The target is a VapC family toxin of a type II toxin-antitoxin system from Nitrososphaerales.

Target sequence: MEMTSVADTRLLLTLQFPPDDVVKRNIQTFIQKEMADGIILPSIVLSEFLKIAGSRIGVQAVTRTINVLKERGMKVRSIDEVLALEAGKLLIQHTYVPFADALIASFVSTKAAEYVLSDDPHFKILGIKIRWI

Starting minibinder sequence: DEEEREEALREYYKKLYNYAYALYFKSRYGDPDYDPNDPEYASDYYSEYSDDDLKEFRSEPFSIPVSLSDVVDDSLDWLRSIFDN

Predicted starting complex, target first:
């Protein structure tokens, strides 16, 4: 089985808007490596990305970005019953962690992925392994 | 003129980045279950991005030689290029 990762919205925002040449170079090397092992793109991340980036650059631009990422190998996954129930269990144990973090983390705790591509400290609070640029 | 355009592009990327991440933080720490009285949650995350910061990040620079659509096109071109072999 591949060492699959799961994307946080943080990753997509950084790919869309790298803030300087150092981050741009680092995220490029990072995504090329991670894409080789497979990246899950949770459906909730699509919604959050569209809300945040789309509010500034428009729905069409964000949709084009999503299509590029899918064409290049990111696999969109819905939140099914197993993932939803696991996220709920994580939230019982960690009351103040946001719903989005728990839903993304559920991909790792159910072993669909090995780690989350993010630097969000909430994942560490949930006991979830992360990788970042 | 080319260097001026490149610098303007970098500045616009930085503003878009700052705006997007401010909204990301508010999304992850502005949830109704969020306890504003917990000093580890409330002060660290809300104090990082004021309403004035959001206004500044969204503002259009006076006399900028690139448009938002120029930045979007550049971003998409770059994204396509990093996946081509």
């Amino acid at each position: 089985m591949e060492m699959t990762s799961v994307a946080d919205t943080r990753l997509l925002l950084t790919l869309q808007f790298p803030p300087d040449d150092v981050v741009k170079r680092n995220i490029q090397t990072f995504i090329q490596k991670e894409m080789a092992d497979g990246i899950i793109l949770p459906s909730i991340v699509l919604s959050e990305f569209l809300k945040i980036a789309g509010s500034r650059i428009g729905v069409q631009a964000v949709t084009r970005t999503i299509n590029v990422l899918k064409e290049r190998g990111m696999k969109v996954r819905s939140i099914d019953e197993v993932l939803a129930l696991e996220a709920g269990k994580l939230l019982i144990q960690h009351t103040y962690v946001p719903f989005a973090d728990a839903l993304i983390a559920s991909f790792v705790s159910t072993k669909a992925a090995e780690y989350v591509l993010s630097d969000d400290p909430h994942f560490k609070i949930l006991g979830i392994k992360i990788r970042w640029i | 003129d080319e260097e001026e355009r490149e610098e303007a592009l970098r500045e616009y990327y930085k503003k878009l980045y700052n705006y997007a991440y401010a909204l990301y933080f508010k999304s992850r720490y502005g949830d109704p279950d969020y306890d504003p009285n917990d000093p580890e949650y409330a002060s660290d995350y809300y104090s990082e991005y004021s309403d004035d910061d959001l206004k500044e990040f969204r503002s259009e620079p006076f006399s900028i030689p690139v448009s938002l659509s120029d930045v979007v096109d550049d971003s998409l071109d770059w994204l396509r290029s990093i996946f081509d072999n």

All structures and binding outcomes described here were computed, not measured.

## Design 1: K14Q

Lys14, in the binder's first helix, only grazed target Pro19. Its substitution by glutamine brought a large predicted loss, and the complex could no longer be modelled reliably. So slight a contact does not explain the result.

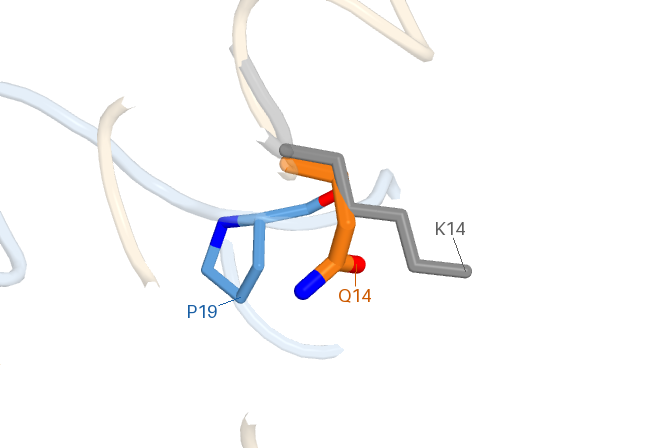
K14Q beside target Pro19, with the old side chain in gray, the new one in orange and target residues in blue. Here and below, any dashes link polar atoms that lie close in one sampled model; the text counts only contacts that most of the models share.

## Design 2: S27K

Binder Ser27, in the same helix, formed a hydrogen bond with target Glu48. Lysine here was computed to be unfavorable. It lay against Glu48 without forming a salt bridge and approached target Lys51, so a lost hydrogen bond and repulsion between like charges may both have contributed.

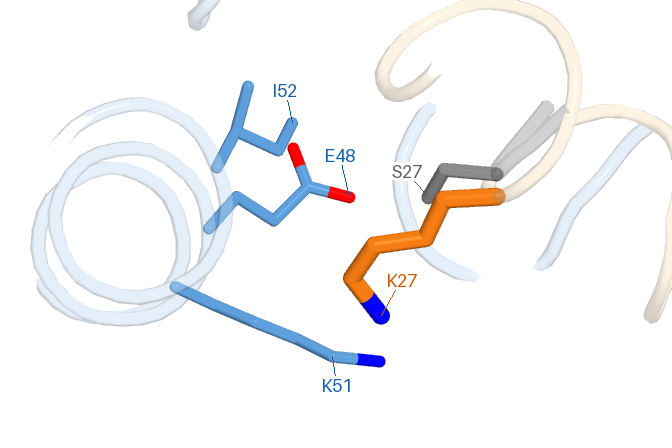
S27K with target Glu48, Lys51 and Ile52.

## Design 3: R80E

In the binder's third helix, Arg80 rested on target Val68, close to the positive charge of target Arg64. Reversing its charge was predicted to be tolerated, with no clear improvement, and the starting design was kept. Glutamate retained the Val68 contact but made no salt bridge, suggesting that charge mattered little here.

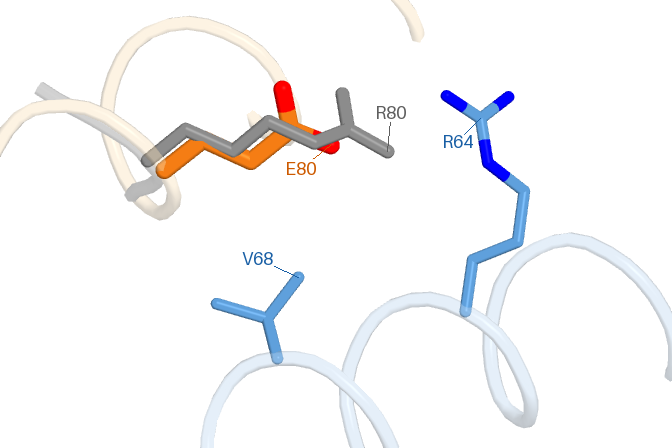
R80E with target Arg64 and Val68.

## Design 4: Y17F/A20L/Y21W

Along the binder's first helix, Tyr17 touched target Phe17 and Pro19, Ala20 touched target Phe17, and Tyr21 lay against target Arg10. The combined substitutions were predicted to be advantageous, making this the best design so far.

The binder's new Phe17 added a contact with target Thr14, Leu20 reached target Leu13, Ile52 and Ala53, and Trp21 also met Leu13. Nearby, binder Tyr24 exchanged hydrogen bonds to target Asp8 and Asp120 for one to Arg10. Fuller coverage of a hydrophobic patch probably helped, although no single substitution can be credited.

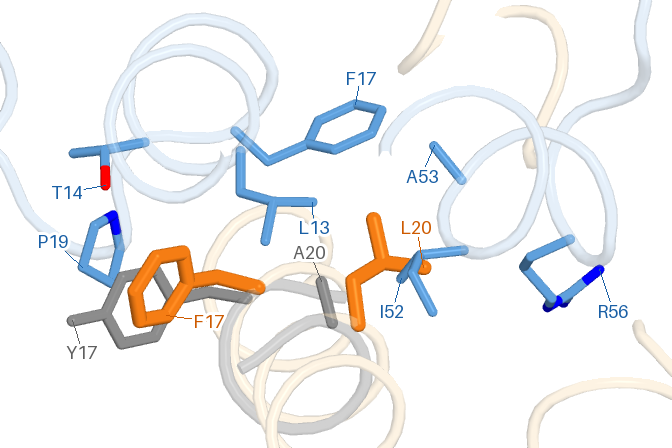
Y17F and A20L with target Leu13, Thr14, Phe17, Pro19, Ile52 and Ala53.

## Design 5: L16F

Binder Leu16 sat against target Phe17. Phenylalanine in its place was predicted to be severely damaging and left no dependable binding arrangement. Both side chains are hydrophobic, so the larger, rigid ring may simply have been the wrong shape.

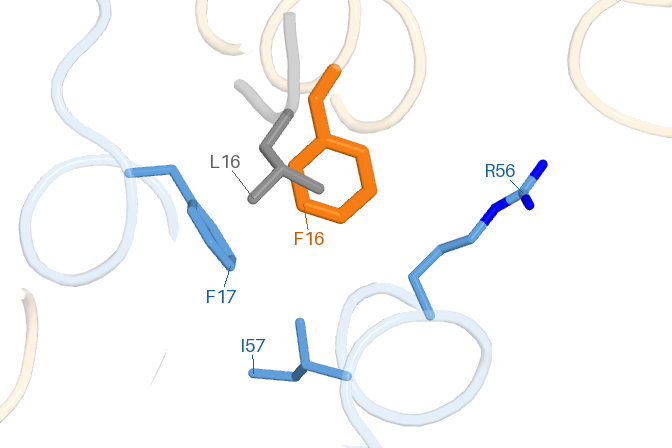
L16F with target Phe17, Arg56 and Ile57.

## Design 6: L68M

Leu68, in the binder's third helix, contacted target Ile57. A large predicted loss followed its replacement by methionine. The new side chain touched target Arg56 instead, while binder Tyr13, Phe17 and Leu20 each lost a packing partner. Branched leucine may have seated the binder better than flexible methionine could.

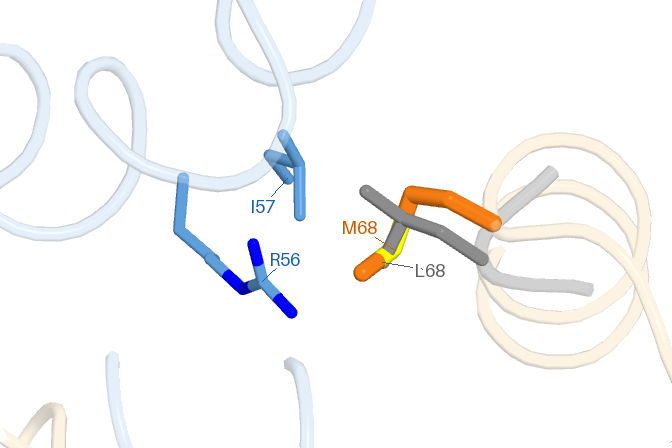
L68M with target Arg56 and Ile57.

## Design 7: L20Q/L76Y/F83V

Binder Leu20 lay among target Leu13, Phe17, Ile52 and Ala53; Leu76 met target Arg64 and Thr65; and Phe83 touched target Ile31, Met35 and Arg72. Changing them together was computed to be highly unfavorable, with no reliable model of the complex. A polar amide in the hydrophobic site at position 20 is a plausible cause, but the other substitutions may share the blame.

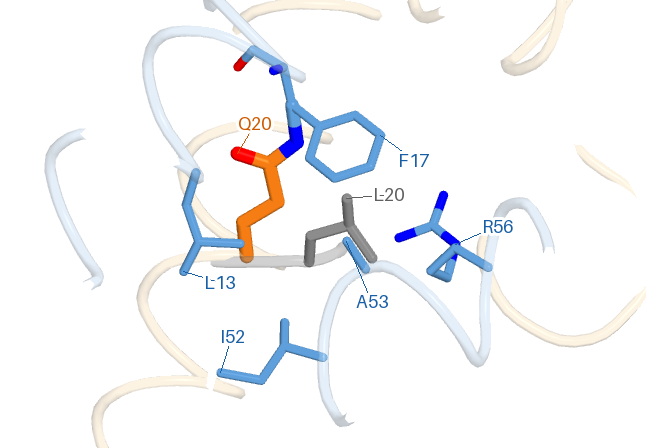
L20Q with target Leu13, Phe17, Ile52, Ala53 and Arg56.

## Design 8: F17Y/P61A/V72I

Binder Phe17 contacted target Thr14, Phe17 and Pro19, the loop residue Pro61 had no lasting partner, and Val72 touched target Ile57. The set produced a predicted loss.

The restored tyrosine hydrogen-bonded to target Arg10 and kept Pro19, but left Thr14 and Phe17. Ala61 stayed clear of the target, and Ile72 added a contact with target Ala61. The hydroxyl may have drawn the ring off its nonpolar seat, though its effect was not isolated.

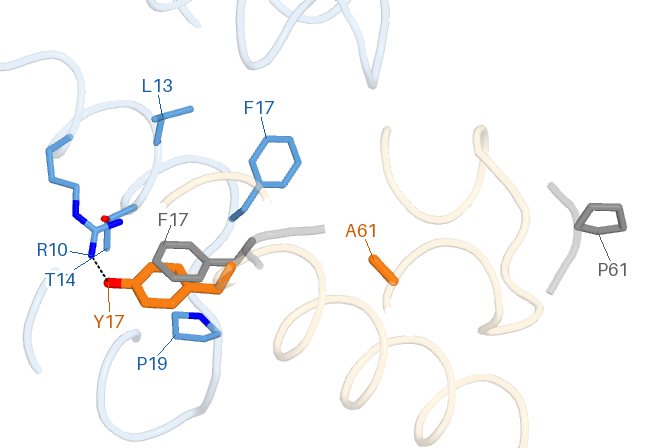
F17Y and P61A, with target Arg10, Leu13, Thr14, Phe17 and Pro19.

## Design 9: S75T

Ser75, in the binder's third helix, hydrogen-bonded to both the backbone and side chain of target Gln16 and touched target Phe17. Threonine was predicted to be very damaging, and the binder's placement became uncertain. Since threonine keeps the hydroxyl, its extra methyl group probably crowded the site or turned the hydroxyl from its partners.

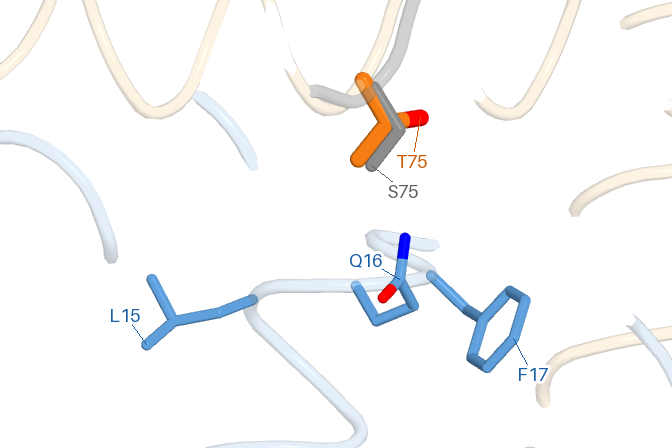
S75T with target Leu15, Gln16 and Phe17.

## Design 10: R58K

In the best design so far, the binder's loop residue Arg58 made no persistent contact with the target. Lysine was predicted to be tolerated but was not carried forward. It too stayed clear of the target, as might be expected of an exchange between similar charges outside the interface.

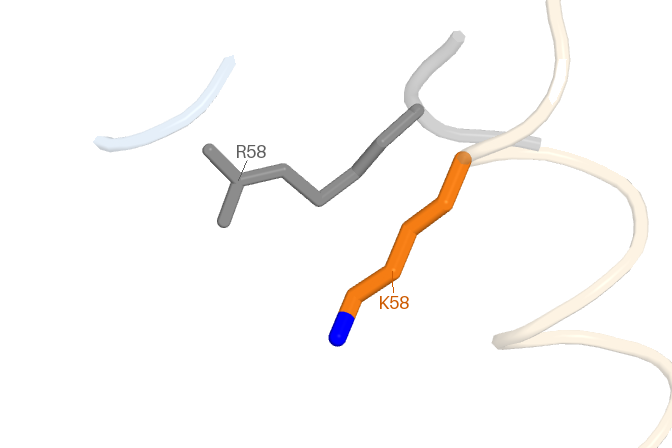
R58K, with the old binder laid onto the new pose and no target residue near enough to draw.

## Design 11: L20Y/R28H/D73E

Binder Leu20 occupied the hydrophobic patch around target Leu13 and Ile52. Arg28 formed salt bridges with target Asp8, Glu48, Asp101 and Asp120, and Asp73 paired with target Arg64. These substitutions gave a large predicted loss.

Glu73 preserved its salt bridge, but Tyr20 lost Leu13 and Ala53, and His28 offered hydrogen bonds to Glu48 and Asp101 in place of ion pairs. Short and mostly uncharged, histidine probably suited the acidic cluster poorly, although the tyrosine may also have been costly.

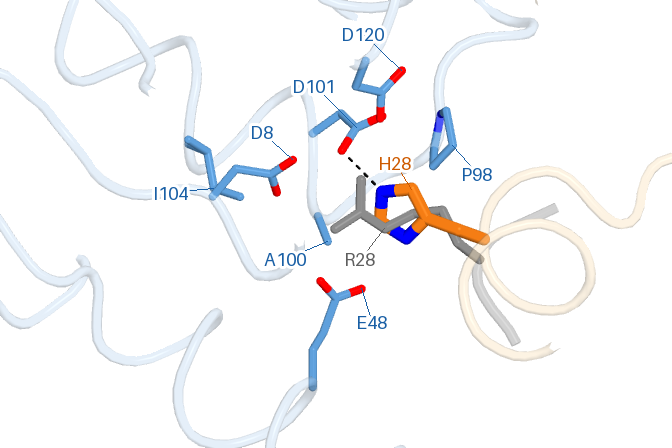
R28H with target Asp8, Glu48, Pro98, Asp101 and Asp120.

## Design 12: Y13K/L23V/Y24V

Binder Tyr13 lay on target Phe17 and Pro18, and Leu23 on target Ile52. Tyr24 spanned target Thr9, Arg10, Leu13, Glu48 and Ile52, with a hydrogen bond to Arg10. The combination was computed to be strongly unfavorable.

Lys13 lost Pro18 and came near the like-charged target Lys24, while both valines touched only Ile52. Removing the broad aromatic surfaces probably accounted for much of the loss, but the individual effects cannot be separated.

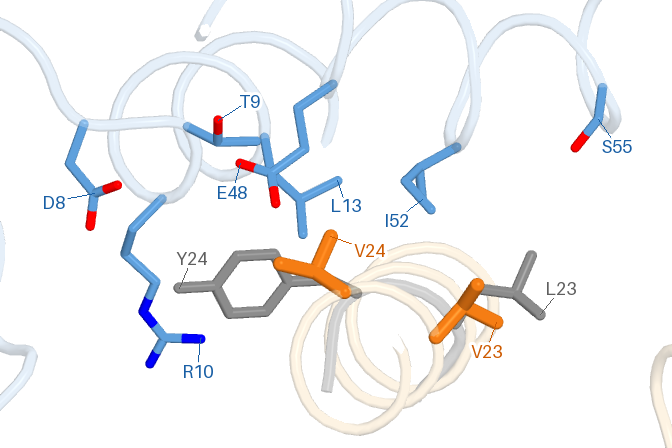
Y24V and L23V with target Thr9, Arg10, Leu13, Glu48 and Ile52.

## Design 13: F83L

Near the end of the binder's third helix, Phe83 sat against target Ile31, Met35 and Arg72. Leucine gave a predicted gain, and this became the best design so far. It kept the same partners, while binder Trp78 gained a contact with target Ile27. The smaller side chain may have let the helix settle more comfortably without sacrificing hydrophobic contact.

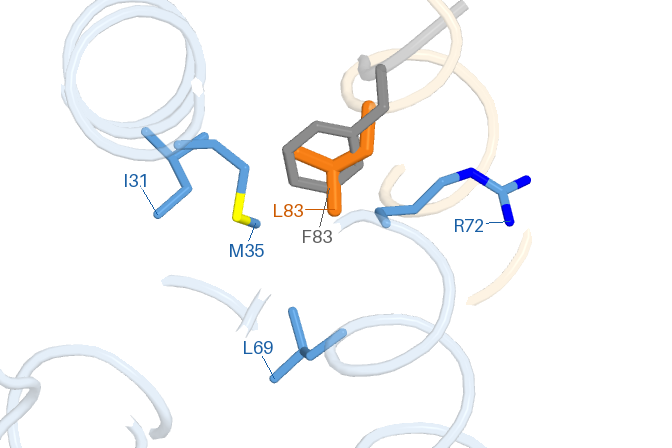
F83L with target Ile31, Met35, Leu69 and Arg72.

## Design 14: R10E/A42L/L76F

Binder Arg10 formed a salt bridge with target Asp21, Ala42 in the second helix had no regular partner, and Leu76 contacted target Arg64 and Thr65. The substitutions were predicted to be damaging.

Glu10 placed a negative charge beside Asp21, Leu42 only brushed target His122, and Phe76 additionally reached target Ala61. Binder Asp73 also lost its salt bridge to Arg64. The poorer charge pairing may have outweighed the added packing.

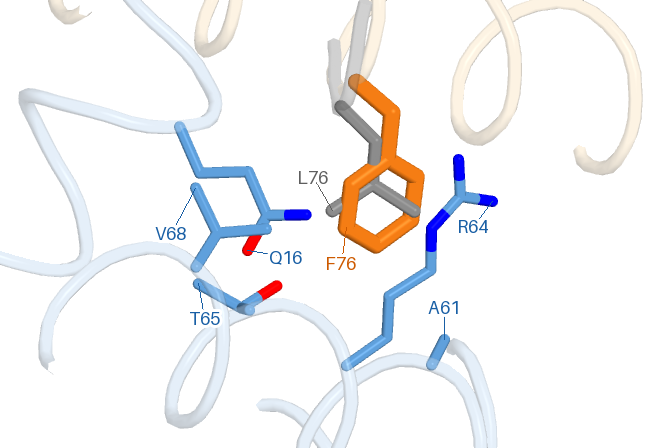
L76F with target Ala61, Arg64, Thr65 and Val68.

## Design 15: D38S/V71I/R80K

The binder's loop residue Asp38 skimmed target Tyr96, Val71 packed against target Phe17, and Arg80 rested on target Val68 near Arg64. Although modest chemically, these changes brought a large predicted loss.

Ser38 had no stable contact, Ile71 hardly reached Phe17, and Lys80 touched Val68 and target Arg72. Binder Tyr13 lost target Pro18. Disturbed packing around target Phe17 is a possibility, but the contacts do not explain the size of the loss.

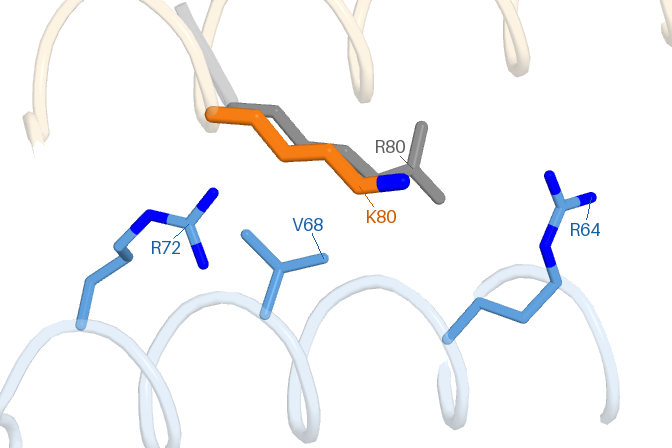
R80K with target Arg64, Val68 and Arg72.

## Design 16: K14M/F25S/R80V

Binder Lys14 and Phe25 made only glancing contact with target Pro19 and Arg10, respectively, while Arg80 lay on target Val68. The substitutions were predicted to be tolerated, and the best design so far was retained.

Met14 still grazed Pro19, Ser25 lost touch with the target, and Val80 met Val68 and target Arg72. Positions 14 and 80 apparently did not require a positive charge, so charge removal alone is unlikely to explain K14Q.

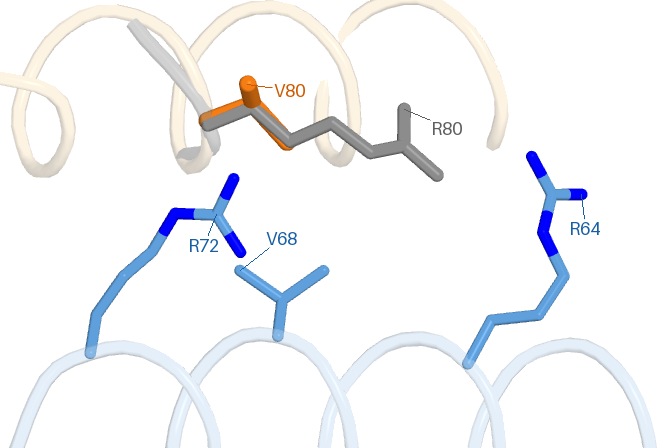
R80V with target Arg64, Val68 and Arg72.

## Design 17: F17M

Binder Phe17 now contacted target Leu13, Thr14, Phe17 and Pro19. Methionine was computed to be very unfavorable and yielded no trustworthy complex. Hydrophobicity alone seemed insufficient: this surface probably needed a flat ring, which the starting tyrosine had also supplied.

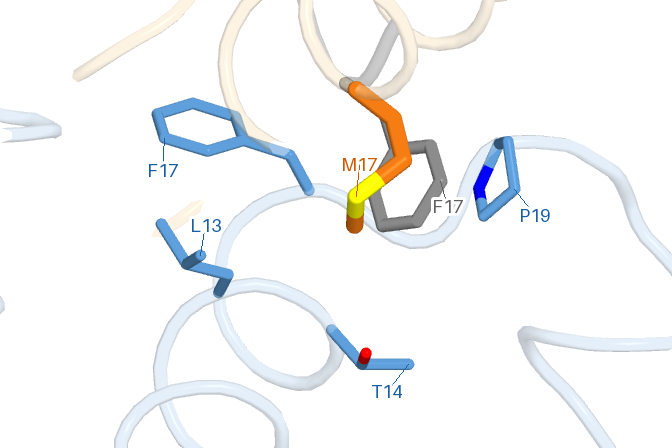
F17M with target Leu13, Thr14, Phe17 and Pro19.

## Design 18: L83Y

Binder Leu83 touched target Ile31, Met35 and Arg72. With tyrosine came a predicted loss. Its partners were unchanged, but binder Ser75 lost its hydrogen bond to the backbone of target Gln16. Leucine had now fared better than both phenylalanine and tyrosine, suggesting that a ring here slightly displaced the helix.

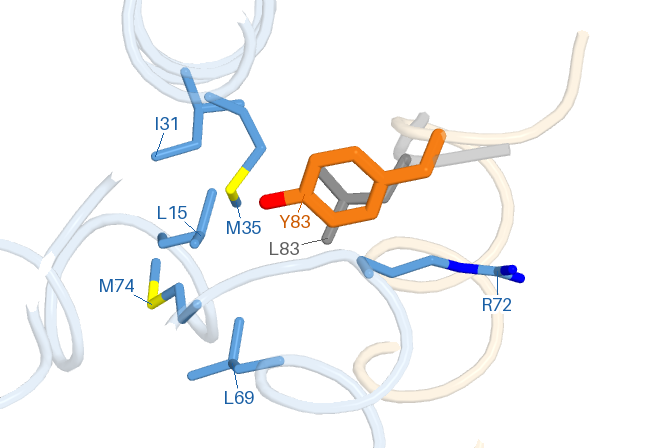
L83Y with target Ile31, Met35, Leu69 and Arg72.

## Design 19: K14R/F17P/L23G

Binder Lys14 brushed target Pro19, Phe17 covered the surface from target Leu13 to Pro19, and Leu23 contacted target Ile52. The set was predicted to be severely damaging, and no binding mode could be assigned with confidence. Proline and glycine both tend to destabilize helices, and here they also removed hydrophobic contacts, so folding and packing may both have suffered.

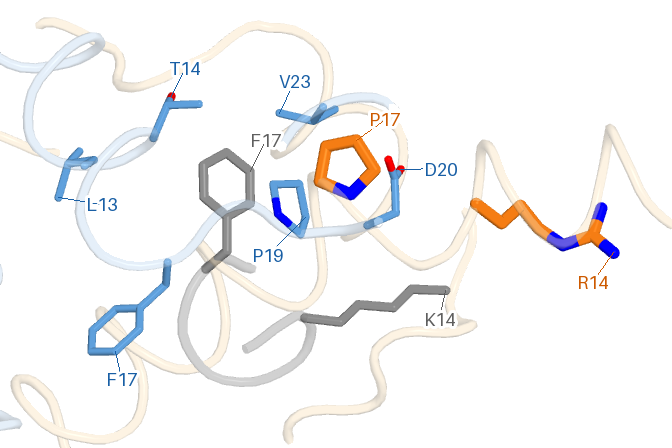
F17P and K14R, laid onto the earlier design's pose, with target Leu13, Thr14, Phe17 and Pro19.

## The resulting binder

The best design overall was design 13, which carried Y17F/A20L/Y21W/F83L. It was predicted to bind better than the starting design, with a confidently modelled interface.

Final sequence: DEEEREEALREYYKKLFNYLWALYFKSRYGDPDYDPNDPEYASDYYSEYSDDDLKEFRSEPFSIPVSLSDVVDDSLDWLRSILDN

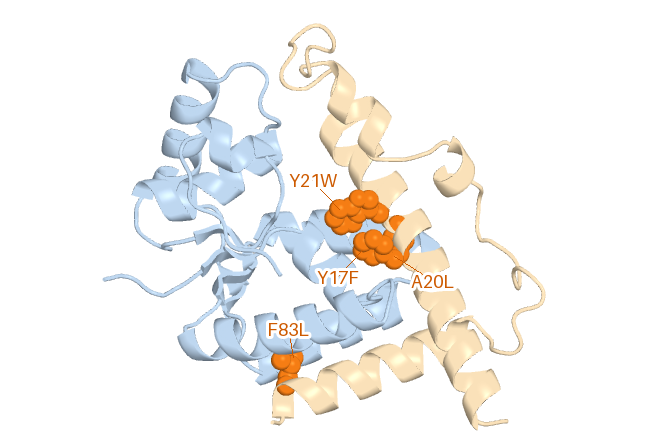
The final complex, with the target in pale blue, the binder in pale orange and side chains that differ from the start as orange spheres.

## What the predictions favor

The predictions favor close hydrophobic packing of the binder's first helix around target Leu13, Phe17 and Ile52. This means leucine at binder position 16 and an aromatic ring at 17, where phenylalanine was advantageous together with Leu20 and Trp21. Tyr13, Leu23 and Tyr24 complete the surface. Binder Arg28 complements the target's acidic cluster and binder Arg10 pairs with target Asp21, although the evidence for these five residues comes from combined substitutions.

On the third helix, the predictions favor leucine at 68 against target Ile57, serine at 75 for hydrogen bonding to target Gln16, and leucine rather than a ring at 83, beside target Ile31 and Met35. Position 80 appears permissive, and 58 accepts either arginine or lysine.

They argue against extra bulk at 16 or 75, methionine at 17 or 68, lysine at 27 beside target Lys51, glutamine at 14, and probably helix-breaking residues in the first helix. At the closely packed positions, shape appears to matter as much as chemical class.